An antibody loop that lies against a protein surface of mixed character has to cover exposed hydrocarbon while leaving nearby charges and backbone groups with partners, either in the loop or in water. The surface in this case belonged to a bacterial protein containing a ParE-like toxin domain, and the binder was a nanobody of 125 residues. All structures and binding changes described here were computational predictions rather than experimental observations.

Target sequence: MNSQALPQFWRLYRALPKEIRLRVAKSYRIWRDEPHSPGLRFKRVGNRRPVYSVRVTDDYRVLGLLETDTIHWFWVGPHDEYERILRSL

Starting nanobody: EVQLLESGGGLVQPGGSLRLSCAASGRTSSIYYMGWFRQAPGKGREFVATIYWSSGTTYYGDSVKGRFTISRDNSKNTAYLQMNSLRAEDTAVYYCAADTLNLDIPGLKSAYGYWGQGTQVTVSS

This is the structural model for those sequences.
């Protein structure tokens, strides 16, 4: 499974606290090697669209859209904002 | 919820023109892109054209650039696809689609969460 991060993901990532940016980078390295590692909780969360979530910490999530065999990372942010987005997925 | 209703499909001769319409209803304020994909028999859905609703910026698939024009009427929540210089290869079911994710890549079909029922376009002598 391949991946790329969209420009919008990078804008959100750069706005994160430094400690959270480091945790995101670690989560990506784990995902790249073992996408189904239990701590990532990599799972589909979209009913209309093949959107997947990754848990970075209890308070931070990443979202990606699956197209063909590539995940397009488009969002990262706080869990409460993630919950609002989930209602529209 | 968003509902999409296409119209304007039909039979047309090669070189001819046809105009598709797609009317959106429901929670239309959540739409970022509205556009068309098409599916020829035995093939997957191919990106045709989309328009960013607030700015009117348009995007086209390579196979239709220069021949098709997408436009919108904000007051009617309706997008239009003007198809000129039609070819046999344009024969397909055309699906209107709406995106509420606002991704930076407008042609990804998986991003479009709302779809119409499709309208048949047949280009034949």
């Amino acid at each position: 499974m391949n991946s790329q991060a969209l420009p919008q993901f990078w804008r959100l990532y750069r706005a994160l606290p430094k400690e959270i940016r480091l945790r995101v980078a670690k989560s990506y390295r784990i995902w790249r090697d073992e996408p189904h590692s239990p701590g990532l909780r990599f799972k589909r969360v979209g009913n209309r669209r093949p959107v997947y979530s990754v848990r970075v910490t209890d308070d931070y999530r990443v979202l990606g859209l699956l197209e063909t065999d590539t995940i397009h990372w488009f969002w990262v942010g706080p869990h409460d904002e993630y919950e609002r987005i989930l209602r529209s997925l | 919820e968003v509902q999409l209703l296409e119209s304007g499909g039909g039979l047309v001769q090669p070189g001819g023109s046809l105009r598709l319409s797609c009317a959106a209803s429901g929670r239309t304020s959540s739409i970022y892109y509205m556009g068309w994909f098409r599916q020829a028999p035995g093939k997957g859905r191919e990106f045709v054209a989309t328009i960013y609703w607030s700015s009117g910026t348009t995007y086209y698939g390579d196979s239709v650039k220069g021949r098709f024009t997408i436009s919108r009427d904000n007051s009617k929540n309706t997008a239009y696809l003007q198809m000129n210089s039609l070819r046999a290869e344009d024969t397909a079911v055309y699906y209107c689609a709406a995106d509420t994710l606002n991704l930076d890549i407008p042609g990804l079909k998986s991003a479009y969460g709302y779809w119409g029922q499709g309208t048949q376009v047949t280009v034949s002598s």

Residues are numbered sequentially along each chain, not by an antibody convention. On the target, strand residues L65 and F74 formed a hydrophobic patch with loop residue L6. Nearby lay E67 and H72, also on strands, and a loop carrying R48, R49 and P50.

The nanobody approached mainly through its third complementarity-determining loop, CDR3, where all the edits below fell. Its L103, I105 and L108 rested on or beside the hydrophobic patch, S110 hydrogen-bonded to target L66 and E67, and T100, L101 and Y114 met the two arginines. Salt bridges joined binder D104 to target R11 and framework residue E1 to target R48. Each mutant was built from the best design so far, called the baseline, and compared with it.

Once L103->D and G113->R were introduced, the nanobody became a far weaker binder in the prediction. Binder L103 had packed against target L6, L65 and F74, while G113 had only grazed R48 and R49. The mutant could not be placed reliably on the target. Either edit could have been responsible, since one put a carboxylate at a hydrophobic patch and the other a positive charge beside arginines.

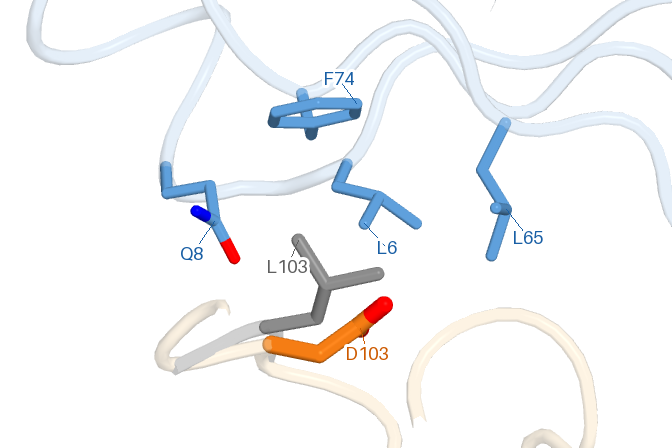
L103->D is laid onto the earlier pose near target L6, Q8, L65 and F74, with the old side chain gray, the new one orange and target residues blue. Each close-up shows one of several predicted models, with close polar atoms joined by dashes; only those that persist from model to model count as bonds in the text.

L108->S impaired predicted binding. The binder's leucine had lain against target L65, E67 and H72, whereas the serine offered only a hydrogen bond to E67. The changes also spread along the loop, with I105 leaving target L6, and D104 losing its packing on P7 and its backbone hydrogen bond to Q8. The new polar contact apparently could not repay the loss of a side chain that both covered the surface and supported its neighbors.

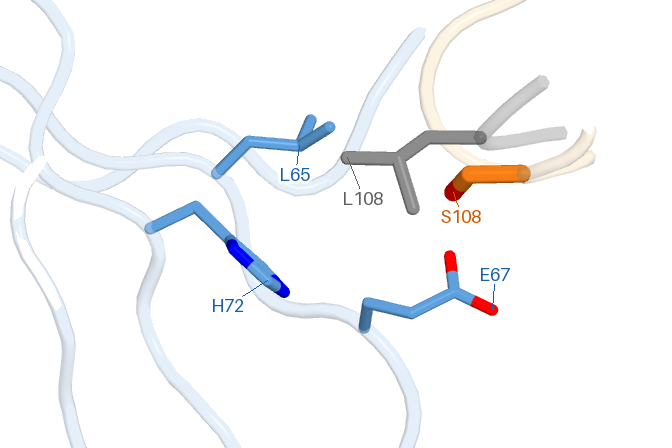
L108->S is shown with target L65, E67 and H72.

With L103->E alone, the nanobody was expected to bind far less avidly. The leucine's contacts with target L6, L65 and F74 gave way to no dependable pose. Since nothing else had been edited, an acidic residue here was enough to cause the decline. A likely reason is that a carboxylate must shed water to approach hydrocarbon, which offers it nothing in return.

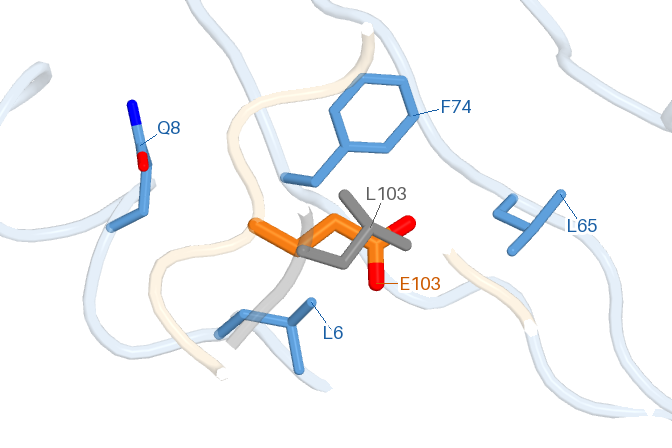
L103->E is shown with target L6, Q8, L65 and F74.

Modelled binding after T100->S and S110->Y was worse than that of the baseline. At binder position 100, serine kept the hydrogen bond to target R49. At 110, tyrosine packed on P50, L65 and E67 but made none of the former hydrogen bonds to L66 and E67. Elsewhere, the backbone of binder A111 gained a bond to R49, and L108 lost touch with H72. The missing bonds at 110 were the more obvious explanation, although the two edits were not separated.

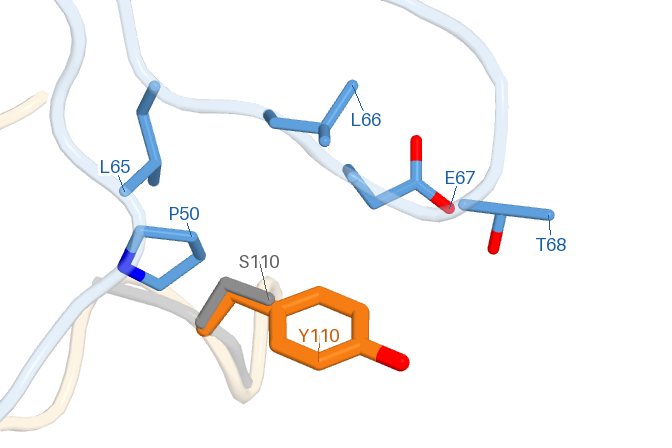
S110->Y is shown with target P50, L65, L66, E67 and T68.

The pair L101->Y and Y112->K was computed to be strongly unfavorable. Binder L101 had packed on target R49, and Y112 had brushed the same residue. No trustworthy pose emerged for the mutant. A bulkier ring at 101 or a positive charge near the arginine might each have disturbed the fit.

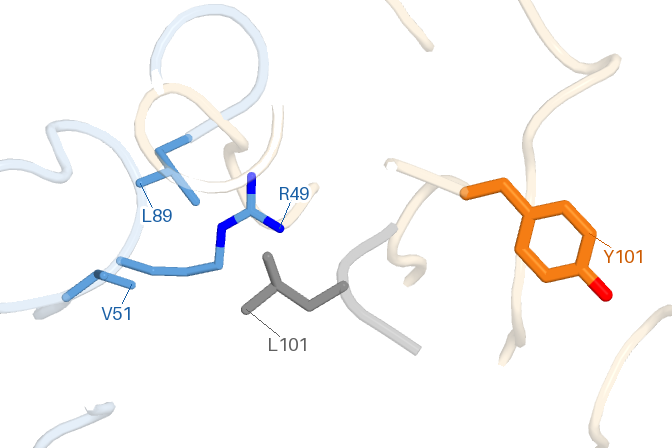
L101->Y is superimposed on the earlier pose beside target R49, V51 and L89.

For the G113->E mutant, predicted binding was stronger than that of the baseline. Where the binder's glycine had scarcely reached target R48 and R49, glutamate packed against both and formed a salt bridge with R48. The pose shifted as well. Binder T100 moved its hydrogen bond from R49 to R48, L101 gained R48, and I105 gained L65, while L103 withdrew from L6 and L65. Glutamate probably suited the position because its methylene groups could lie along the arginines while its carboxylate paired with one of them. This mutant became the baseline.

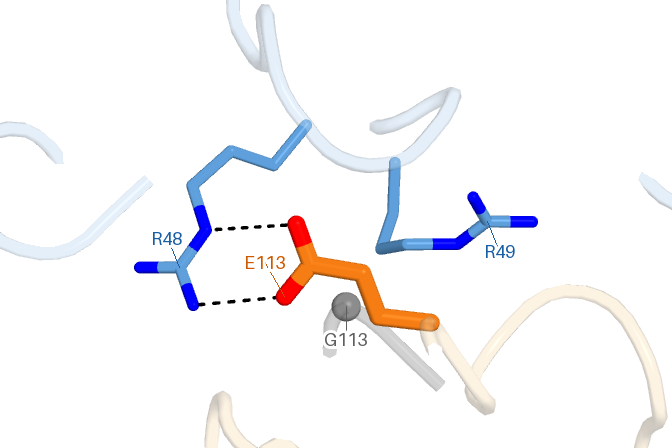
G113->E is shown with target R48 and R49.

Once K109->P was introduced, the nanobody became a tighter binder in the model. The binder's lysine had hydrogen-bonded to target E67 through its backbone, and proline packed against E67 instead. Binder S110 gained packing on P50, while L108 lost its contact with E67. These exchanges did not clearly account for the gain. Proline restricts backbone rotation, however, and may have held the loop near its bound shape. The edit was carried forward with E113.

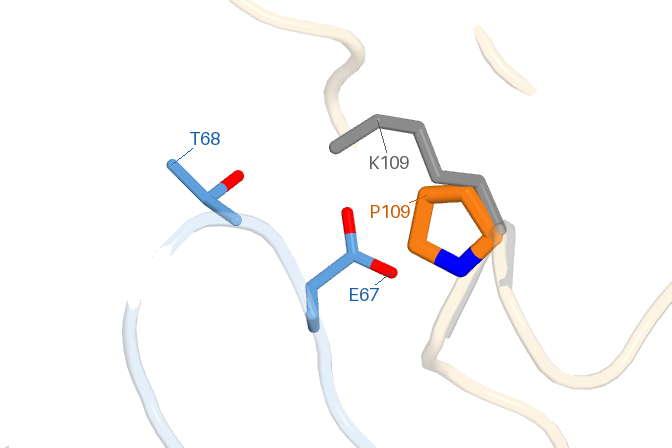
K109->P is shown with target E67 and T68.

L103->Y together with S110->K severely impaired predicted binding. In this baseline, binder L103 packed on target F74. S110 was much more involved: its backbone hydrogen-bonded to R49 and E67, its hydroxyl bonded to E67 and the backbone of L66, and it packed against P50, L65 and E67. The mutant had no well-defined pose. Lysine might have seemed a natural partner for E67, but it could hardly have reproduced the serine's short-range bonds. The tyrosine may also have contributed.

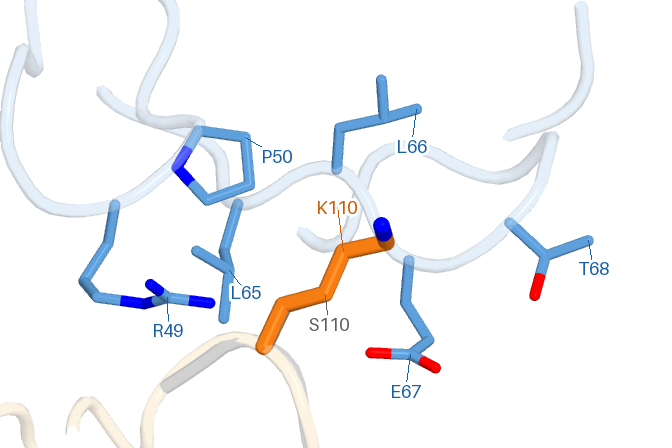
S110->K is laid onto the earlier pose among target R49, P50, L65, L66, E67 and T68.

With S110->D, the nanobody was predicted to bind far less avidly. The serine's network with target R49, L66 and E67 was replaced by no reliable arrangement. Aspartate is small and polar, but when ionized its side chain cannot donate a hydrogen bond. It would probably have faced both a backbone carbonyl and the like charge of E67.

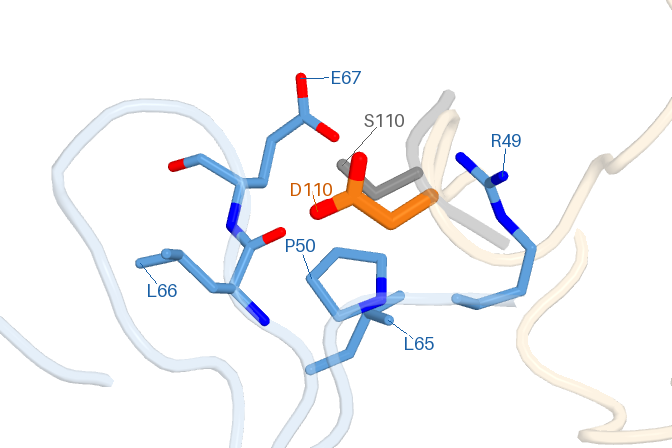
S110->D is overlaid on the earlier pose with target R49, P50, L65, L66 and E67.

Computed binding after A111->Q and Y112->W was far worse than that of the baseline. Binder A111 had made only glancing contact with target R49 and L65, and Y112 with R49, yet the mutant could not be docked with any certainty. Such light contacts did not explain the result. Both edits added bulk next to S110, and either may have distorted that stretch of the loop.

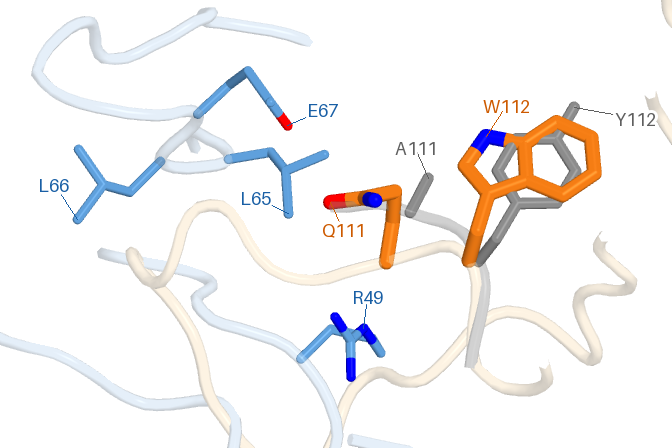
A111->Q and Y112->W are laid onto the earlier pose near target R49, L65, L66 and E67.

The pair D104->R and P106->A was computed to be favorable. By this stage binder D104 no longer paired with target R11 and made only a backbone hydrogen bond to Q8, which the arginine merely grazed. Neither proline nor alanine at 106 had a persistent contact with the target. The contacts therefore offered no explanation. A change in the loop's preferred shape was possible, but neither edit could be credited alone. Both joined the baseline.

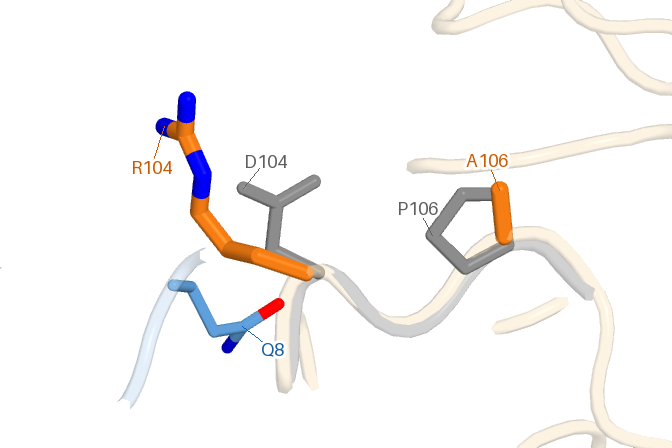
D104->R and P106->A are shown with target Q8.

For the E113->I mutant, predicted binding was much weaker than that of the baseline. Isoleucine at this binder position still packed on target R48 and R49, but the salt bridge to R48 was gone. The comparison suggested that the glutamate's value lay mainly in its charge, and that simply filling the space beside the arginines was not enough.

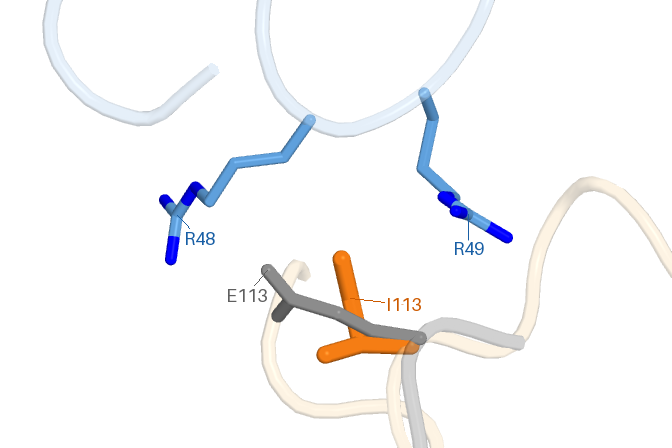
E113->I is shown with target R48 and R49.

Once L108->R was introduced, the nanobody became a far weaker binder in the prediction. The binder's leucine had packed on target L65 and H72. Arginine kept H72, packed on E67 and formed a salt bridge with it, but no longer covered L65. Meanwhile binder S110 lost its packing on P50 and its hydrogen bond to the L66 backbone. As with serine at 108, a polar bond to E67 seemed a poor exchange for hydrophobic contact and an undisturbed loop.

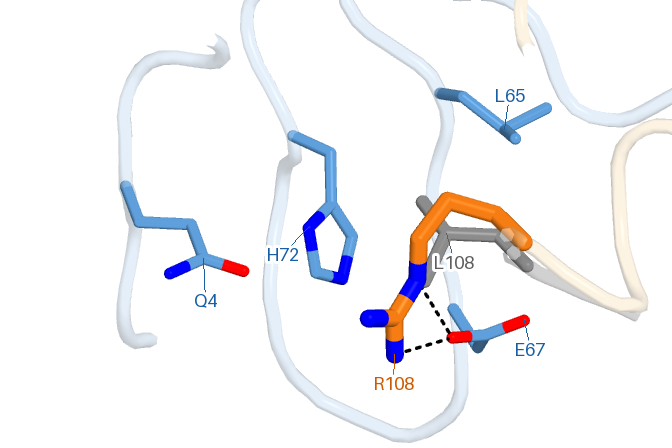
L108->R is shown with target Q4, L65, E67 and H72.

I105->L reduced predicted binding. The binder's isoleucine had reached target L6, L65 and F74, whereas leucine kept L65 and F74 but missed L6. The two side chains are isomers of similar hydrophobicity, so the difference probably came from shape. Branching next to the backbone appeared to spread isoleucine better across the patch.

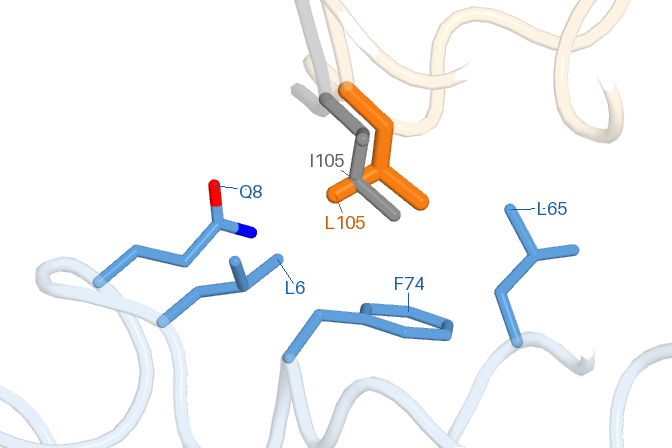
I105->L is shown with target L6, Q8, L65 and F74.

With A111->E and E113->W, the nanobody was expected to bind much less avidly. Binder A111 had lightly touched target R49 and L65, and E113 had supplied the salt bridge to R48. The mutant yielded no convincing pose, so an acid two positions away did not rescue the loss of E113. That loss could have been sufficient, given the isoleucine result, but crowding by either new residue was also possible.

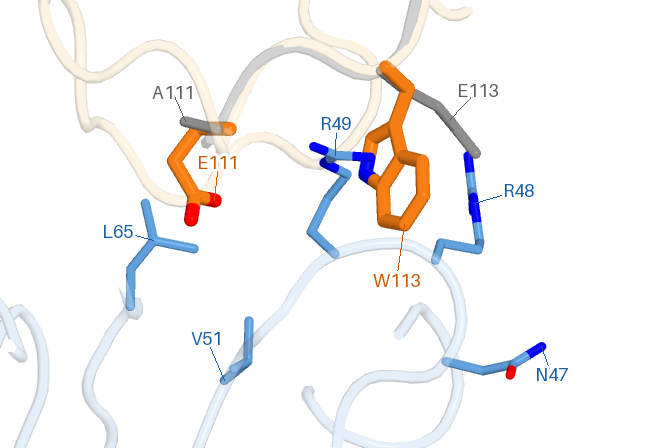
A111->E and E113->W are superimposed on the earlier pose with target N47, R48, R49, V51 and L65.

Modelled binding after S110->T was worse than that of the baseline. The binder's threonine preserved the backbone bonds to target R49 and E67, the side-chain bond to E67, and packing on P50 and L65. It lost the bond to the L66 backbone and the packing on E67, and a new backbone bond from binder R104 to Q8 did not compensate. The added methyl group probably kept the hydroxyl from sitting as it had in serine.

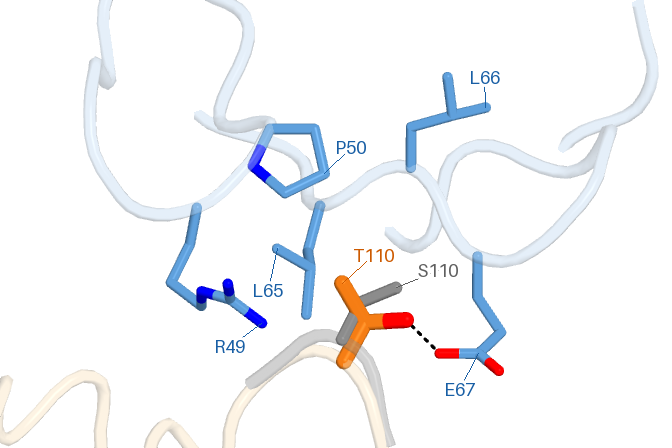
S110->T is shown with target R49, P50, L65, L66 and E67.

L101->F was computed to be unfavorable. Phenylalanine packed on the same target residues as the binder's leucine, namely R48, R49 and L89. However, binder T100 lost its hydrogen bond to R48, while the backbone of Y112 gained one to R49. The ring may have nudged its neighbors out of their better arrangement without finding any new partner.

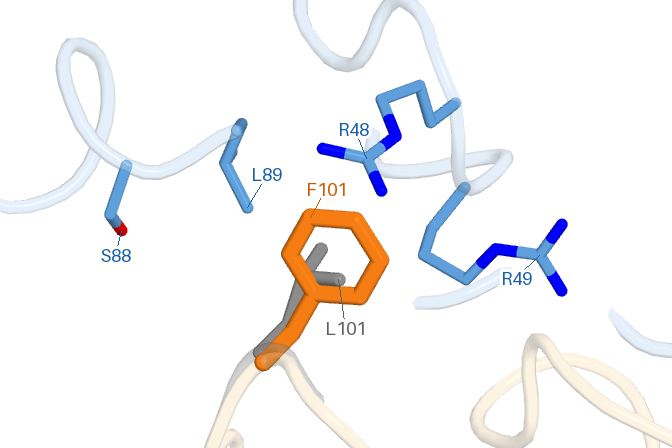
L101->F is shown with target R48, R49, S88 and L89.

For S110->D, tried again on the baseline that now carried R104 and A106, predicted binding was much weaker. The binder's serine had still been bonded to target R49, L66 and E67, and the aspartate mutant again had no reliable pose. The conflict inferred earlier seemed to be local, and the changes at 104 and 106 did not relieve it.

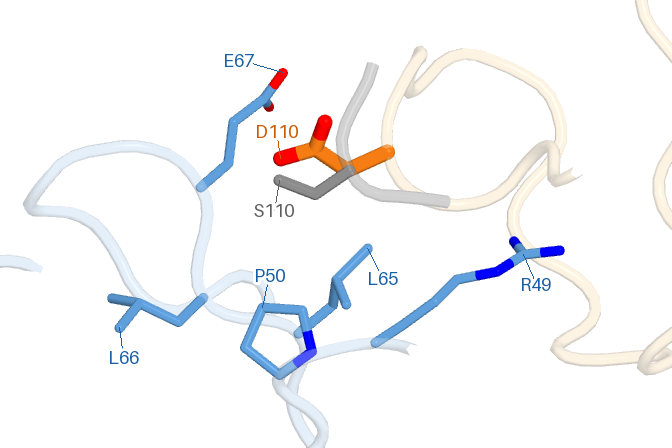
S110->D is laid onto the earlier pose beside target R49, P50, L65, L66 and E67.

The best design overall combined D104->R, P106->A, K109->P and G113->E. It was predicted to bind far better than the starting nanobody, and its interface was modelled with confidence.

Final nanobody: EVQLLESGGGLVQPGGSLRLSCAASGRTSSIYYMGWFRQAPGKGREFVATIYWSSGTTYYGDSVKGRFTISRDNSKNTAYLQMNSLRAEDTAVYYCAADTLNLRIAGLPSAYEYWGQGTQVTVSS

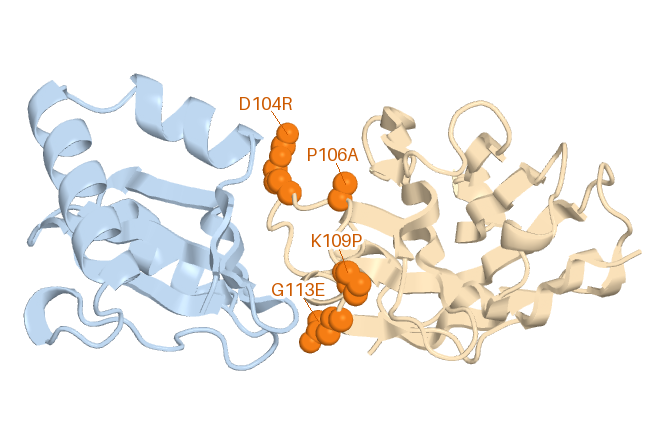
The final complex is shown with the target pale blue, the binder pale orange and the side chains that differ from the start as orange spheres.

Taken together, the predictions favored a CDR3 that met each part of this target with a different chemistry. Over target L6, L65, F74 and H72, they favored aliphatic binder residues of particular shapes: L103, I105 and L108. Against the target's arginine loop, they favored glutamate at 113 to pair with R48, accompanied by the T100 hydrogen bond and by leucine rather than phenylalanine at 101. At the strand edge formed by target L66 and E67, they favored proline at 109 followed by serine at 110, whose small hydroxyl-bearing side chain no tested replacement matched. R104 and A106 were favored as a pair, for no evident reason in the contacts.

The predictions argued against an acid at binder position 103 or 110, against removing the negative charge at 113, and against trading L108 for a polar bond to target E67. Enlarging 111 and 112 together also fared badly. Even conservative edits at 105 and 110 lowered predicted binding, so those positions appeared to need a precise fit as well as the appropriate class of side chain.